Mutating a nanobody against a HAD-IA family hydrolase

The target, a HAD-IA family hydrolase from Chloroflexota: MPTLKLLIFDWGDTVMAELPDFVGKMVDAPHVEALPGIGAALAELQPHYRMVLASNANLSGPADIRAALHRVNLDAYFEAFFASSVMGAAKPDPAFFEIVLRECGCVAHEAACIGDTFEKDIIGGKQAGLRAIWYNWKNAIIPADSMLRPDATIIHHDELAAAVHRLAHA

The starting nanobody: QVQLQESGGGLVQAGGSLRLSCAASGSGFSFYNMGWYRQAPGKEREFVAAIFSNGRTNYADSVKGRFTISRDNAKNTVYLQMNSLKPEDTAVYYCAVFLGLVSSADYWGQGTQVTVSS

Predicted starting complex, target first:
Amino acid sequence: MPTLKLLIFDWGDTVMAELPDFVGKMVDAPHVEALPGIGAALAELQPHYRMVLASNANLSGPADIRAALHRVNLDAYFEAFFASSVMGAAKPDPAFFEIVLRECGCVAHEAACIGDTFEKDIIGGKQAGLRAIWYNWKNAIIPADSMLRPDATIIHHDELAAAVHRLAHA
Amino acid sequence: QVQLQESGGGLVQAGGSLRLSCAASGSGFSFYNMGWYRQAPGKEREFVAAIFSNGRTNYADSVKGRFTISRDNAKNTVYLQMNSLKPEDTAVYYCAVFLGLVSSADYWGQGTQVTVSS
Repeated sequence: MPTLKLLIFDWGDTVMAELPDFVGKMVDAPHVEALPGIGAALAELQPHYRMVLASNANLSGPADIRAALHRVNLDAYFEAFFASSVMGAAKPDPAFFEIVLRECGCVAHEAACIGDTFEKDIIGGKQAGLRAIWYNWKNAIIPADSMLRPDATIIHHDELAAAVHRLAHA
Repeated sequence: QVQLQESGGGLVQAGGSLRLSCAASGSGFSFYNMGWYRQAPGKEREFVAAIFSNGRTNYADSVKGRFTISRDNAKNTVYLQMNSLKPEDTAVYYCAVFLGLVSSADYWGQGTQVTVSS
């Protein structure tokens, strides 16, 4: 039995590009954009893993996140949408990931998180006992004093499915 | 976007049974996580039962062993079989879709009244 069952994706700058100059919900923006290669990666992963979105979104709730993903034709890949604004916890607090795991009926070693923000996604995920894939498309440097490391680092989403596969069979 | 319509409520004697139905319209029913919730007079709405798109179920402690949630994706319908009913089960029962937390459902039906007499 594969040990990895659930992939927990960050939303902004992981699946859809953040809009730093736009005030409001992403779903209401004039233009929205998926990150390069994410659609092909999700399509390859979908037959093998359950996938959910989990975001520190302040303004957008689950329905808003799903609607924004619909604008880029990615909503159907995700079975659930979690926003810190309605959860009572936020990344990097391990309680955030513990809530997601409980709602999905999984334990920590059955899940991996994928995100672009080292502290929120990688440190938060690892402290909650998850495997973590760092989508480091901005080429950020790991803080010198960090004792926790991602289980994989990718720069492009065309690397994502292979990275997940390696974790699932390691 | 999804429209939900409950049916099957009514008056029943304590110890009796009812089966609630929730018909959903719109596309993508097989991908939705569905739940039943209830609200008694003067109380807050509470979770009763959930069925996920993959068939997994979850129940409130107060109804475990008495209520069964099920779904029929071909008919776009969710059911709640309620057995061994008690007067404290008296409430308006709502069908809902939840996209994230089960406690924070996102799309609601209009509700159907269940009244359990002693």

The site combines target helices (P62, A63, R66, A76, I99, R102, E103, C104), strands (R50, A80, F81, F82) and loops (E79, V86, M87, G105). Both chains are numbered sequentially, without an antibody numbering scheme. All structures and binding effects here are computed, not measured. Each candidate mutates the parent, the best nanobody so far, and is compared with it.

Problem 1. Binder G100, in CDR3, grazes target F81, F82 and E103. What does G100->W do?

Solution. It causes a large predicted loss, leaving no reliable pose. The loop probably needs glycine's small size or backbone freedom here.

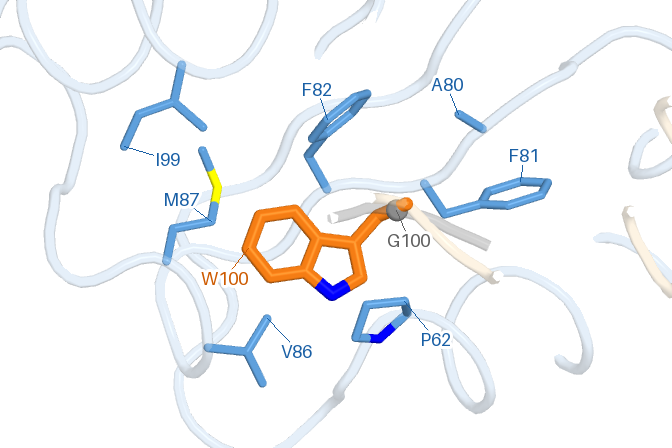
G100->W near target F81, F82 and M87, with the old residue gray, the new one orange and the target blue. Here and below, any dashes link polar atoms that lie close in one sampled model; a bond that most other predictions lack is treated as absent in the text.

Problem 2. In CDR3, binder L99 packs against target P62, A63 and R66 and forms a backbone-to-backbone hydrogen bond with F81. How does L99->I fare?

Solution. Predicted binding is greatly reduced, and the pose is uncertain. Isoleucine is equally hydrophobic, but branching next to the backbone may disturb the packing or the hydrogen bond.

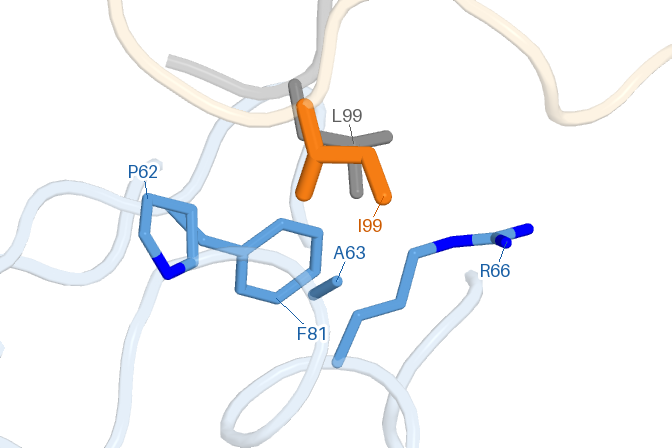
L99->I beside target P62, A63, R66 and F81.

Problem 3. Binder Y32, in CDR1, brushes target R66, while CDR3's L101 rests against target F82, M87 and E103. What follows from Y32->I/L99->I/L101->I?

Solution. The candidate ranks far lower, without a dependable pose. L99->I alone could explain this, so the other mutations cannot be judged.

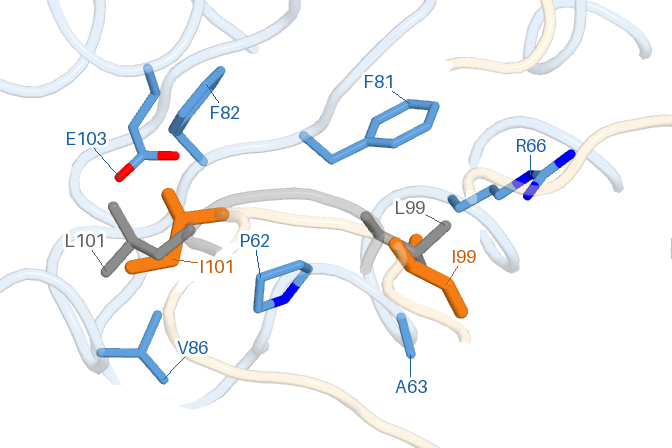
L99->I/L101->I with target P62, R66, F82 and E103.

Problem 4. Binder F29, in CDR1, makes no lasting target contact. Does F29->Q matter?

Solution. It gives a large predicted gain, and the candidate becomes the parent. Q29 lightly touches target R66, D75 and A76. A polar amide may suit this charged patch better than an aromatic ring, though such faint contacts hardly explain the gain's size.

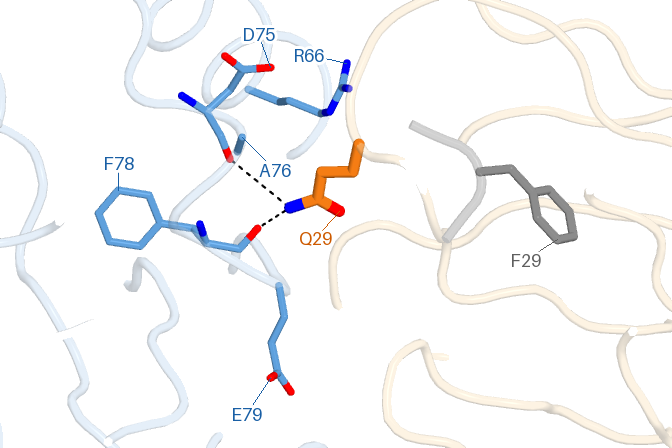
F29->Q near target R66, D75 and A76, with the old binder superposed on the new pose.

Problem 5. Binder F52, in CDR2, only grazes target E103. What is the effect of F52->L?

Solution. The candidate is predicted to bind far more weakly and has no reliable pose. The marginal contact does not explain why.

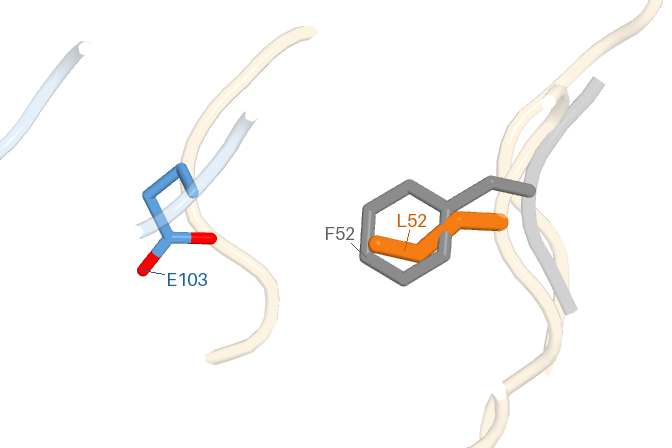
F52->L near target E103.

Problem 6. CDR3's D106 brushes target P62 and A63, close to where binder L99 packs, and G100 now also grazes P62. How does L99->I/G100->S/D106->E compare?

Solution. Predicted binding falls sharply, with no settled pose. L99->I is again a sufficient suspect, and replacing the glycine may add to the damage.

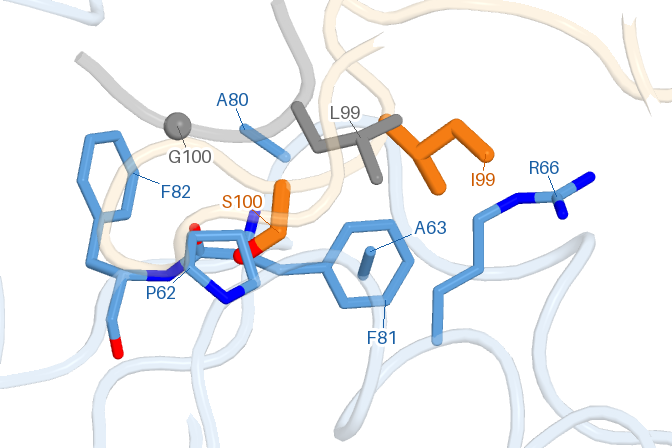
L99->I/G100->S overlaid on the parent's pose, near target P62, R66 and F81.

Problem 7. Binder Y32 and CDR2's N54 lightly touch target R66 and R50, respectively, and binder L101 covers target F82, M87 and E103. What about Y32->V/N54->S/L101->R?

Solution. This ranks far lower and yields no trustworthy pose. Placing arginine's charge against phenylalanine and methionine is a plausible cause, but it is not tested alone.

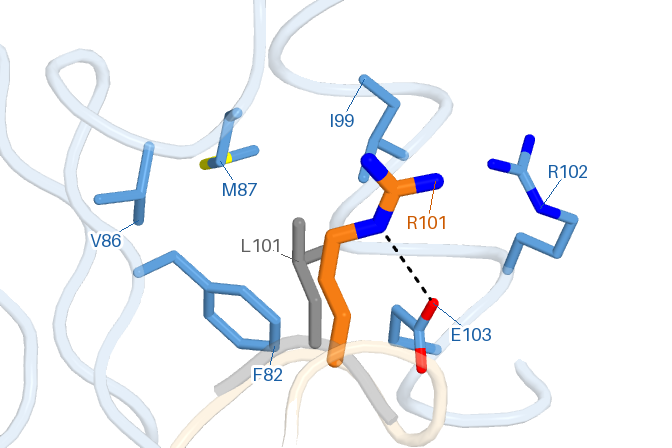
L101->R among target F82, V86, M87 and E103.

Problem 8. Binder S104, in CDR3, skims target V86. What does S104->D change?

Solution. Predicted binding is essentially unchanged, and the parent stays. D104 skims V86 too, suggesting a peripheral position where the charge is neither useful nor costly.

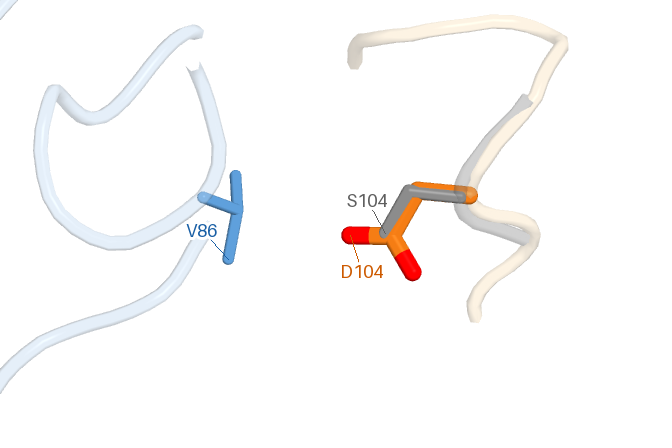
S104->D beside target V86.

Problem 9. CDR1's N33 lightly touches target E79 and A80, while binder G100 and D106 both graze target P62. Where does N33->L/G100->D/D106->N rank?

Solution. It ranks far lower, its pose unresolved. Forcing a charged side chain into the glycine's place near target F81 and F82 may be responsible, though the other mutations could contribute.

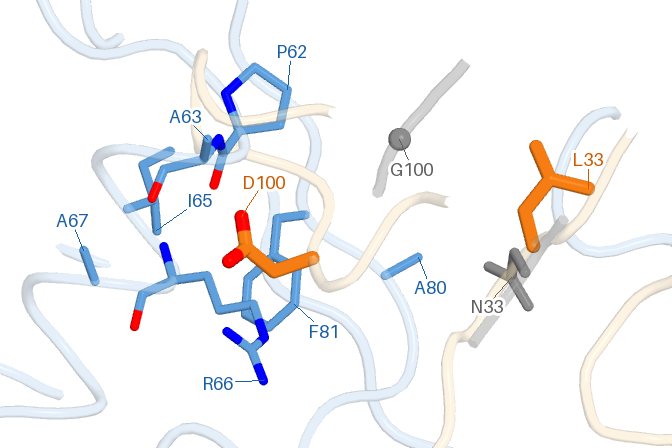
N33->L/G100->D overlaid on the parent's pose, near target P62, R66, A80 and F81.

Problem 10. Binder G28 in CDR1 and A105 in CDR3 lack stable target contacts, and Y32 brushes target R66. What comes of G28->T/Y32->D/A105->P?

Solution. Predicted binding is improved, and this becomes the parent. D32 forms a salt bridge with target R66, T28 grazes target D75, and P105 makes no lasting contact. The charge pair is the likeliest reason, although the mutations arrive together.

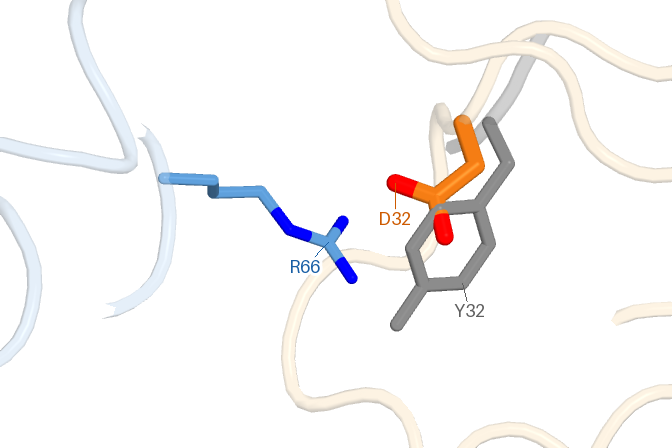
Y32->D beside target R66.

Problem 11. In CDR2, binder F52 grazes target E103 and S53 grazes target E79, while binder L99 lies against target P62, A63 and R66. How does F52->I/S53->I/L99->Y perform?

Solution. It ranks about level, so the parent is kept. Y99 preserves leucine's packing and backbone bond to target F81, perhaps because tyrosine also lacks a branch next to the backbone. Target E79 gains light contact with binder I52, packing from I53, a hydrogen bond from N54 and a salt bridge from R56. Binder D106 packs against target A63, but R56 loses its hydrogen bond to target E103's backbone. These changes may offset one another. Position 52 evidently can do without a ring in this setting.

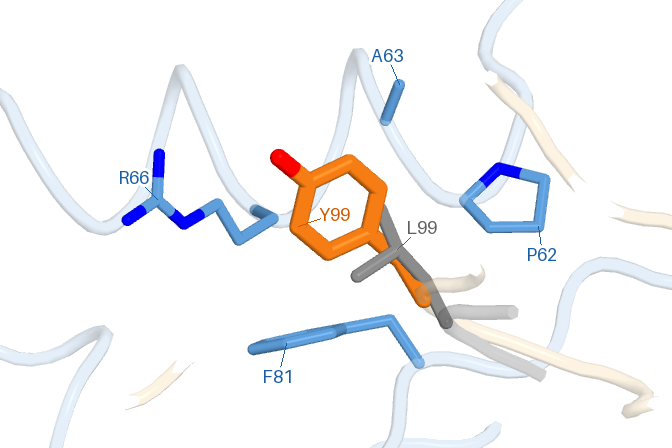
L99->Y with target P62, A63, R66 and F81.

Problem 12. CDR2's R56 hydrogen-bonds to target E103's backbone and contacts C104 and G105, but lies near the like-charged target R50. Binder G100 and L101 both meet target F82. What does R56->L/G100->E/L101->F do?

Solution. The predicted loss is large, with no reliable pose. Any relief from charge repulsion is probably outweighed by the lost hydrogen bond or by crowding in CDR3.

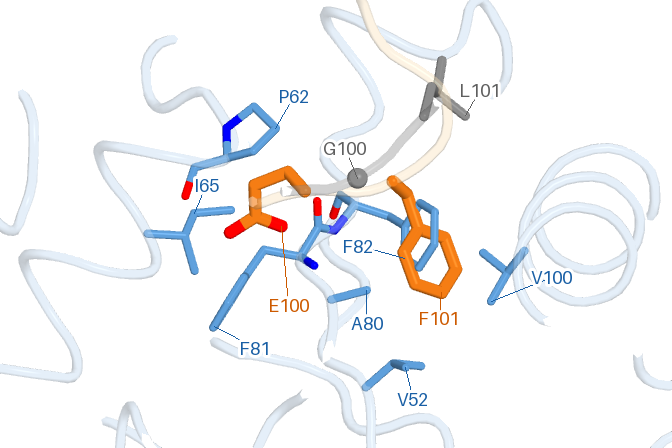
G100->E/L101->F overlaid on the parent's pose, near target P62, F81 and F82.

Problem 13. Binder T28 grazes target D75, Q29 grazes target R66 and A76, and D32 pairs with R66. What results from T28->D/Q29->F/D32->Y?

Solution. The candidate is predicted to bind more weakly and is not kept. D28 takes over the salt bridge to target R66, while Y32 merely brushes it and F29 has no stable contact. The relocated bridge apparently cannot compensate for undoing Q29 and D32 together.

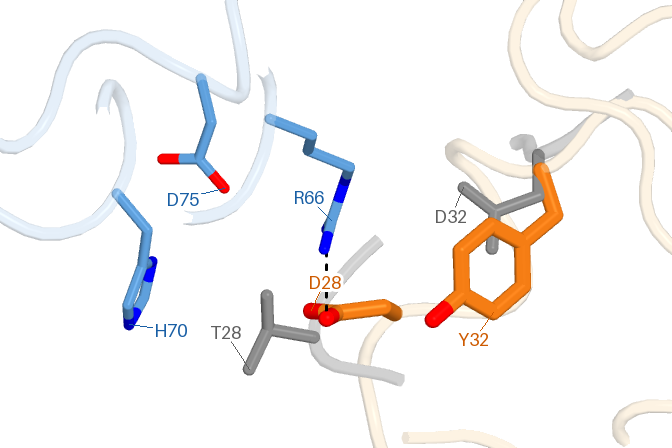
T28->D/D32->Y near target R66, H70 and D75.

Problem 14. Binder D32 pairs with target R66, L101 packs against target F82, V86, M87 and E103, and CDR3's S103 has no lasting contact. How does D32->Y/L101->F/S103->I fare?

Solution. Predicted binding is greatly reduced, and no pose is dependable. The acid facing R66 is gone, and phenylalanine may fit leucine's space poorly, but these effects cannot be separated.

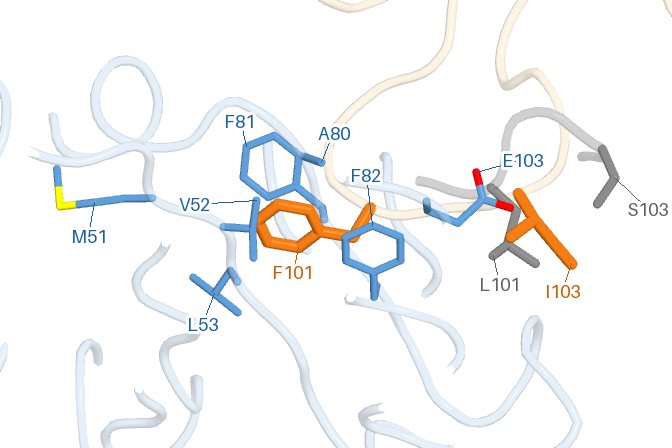
L101->F/S103->I overlaid on the parent's pose, near target F81, F82 and E103.

Problem 15. Binder S30 in CDR1 and N58 in CDR2 make no stable target contact, and D106 skims target P62 and A63. What does S30->R/N58->I/D106->E do?

Solution. It brings a predicted gain and becomes the parent. E106 packs against target P62, perhaps through its longer reach, while R30 and I58 still lack stable contacts. No single mutation can be credited, but E106 is evidently acceptable with L99 and G100 intact.

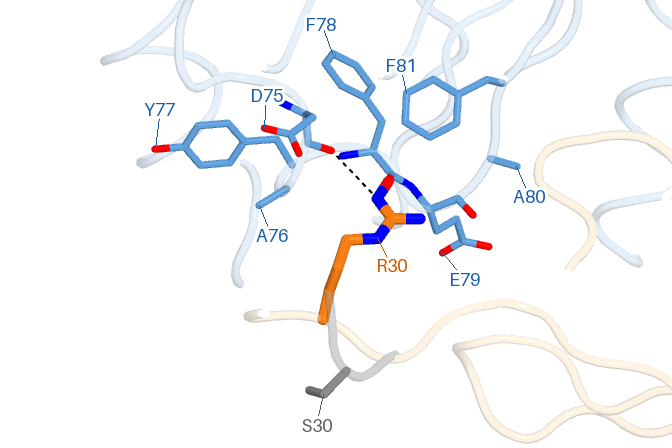
S30->R near target D75, A76 and E79.

That candidate is the best overall, ranking far higher than the start, with a confidently predicted interface. It carries G28->T/F29->Q/S30->R/Y32->D/N58->I/A105->P/D106->E.

Its sequence: QVQLQESGGGLVQAGGSLRLSCAASGSTQRFDNMGWYRQAPGKEREFVAAIFSNGRTIYADSVKGRFTISRDNAKNTVYLQMNSLKPEDTAVYYCAVFLGLVSSPEYWGQGTQVTVSS

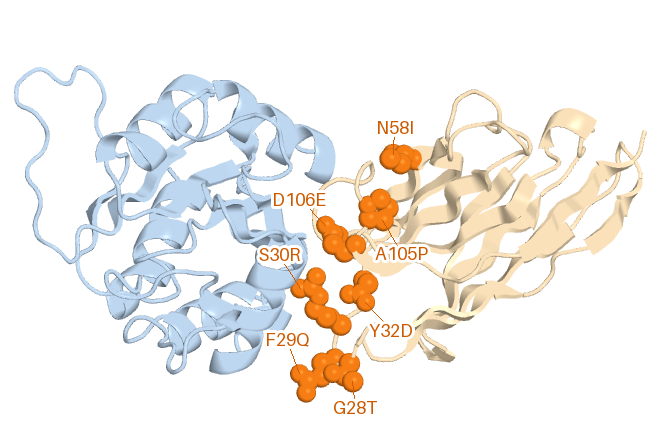
The final complex, with the target pale blue, the binder pale orange and side chains that differ from the start as orange spheres.

The predictions favor a binder that keeps its CDR3 core. Position 99 should pack against target P62, A63 and R66 while its backbone bonds to F81, which leucine does, as does tyrosine in one combination. Glycine is favored at 100, and leucine at 101 against target F82, V86, M87 and E103. Binder V102's backbone and R56 hydrogen-bond to target E103, and binder N33 to the backbone of target E79.

Around that core, the predictions favor polar glutamine at 29 and, with less certainty, an acid at 32 facing target R66 and glutamate at 106 against target P62. They argue against isoleucine at 99, tryptophan at 100 and leucine at 52, each costly alone. Other replacements at 100 and 101 also warrant caution, although they appear only in combinations, all with large predicted losses.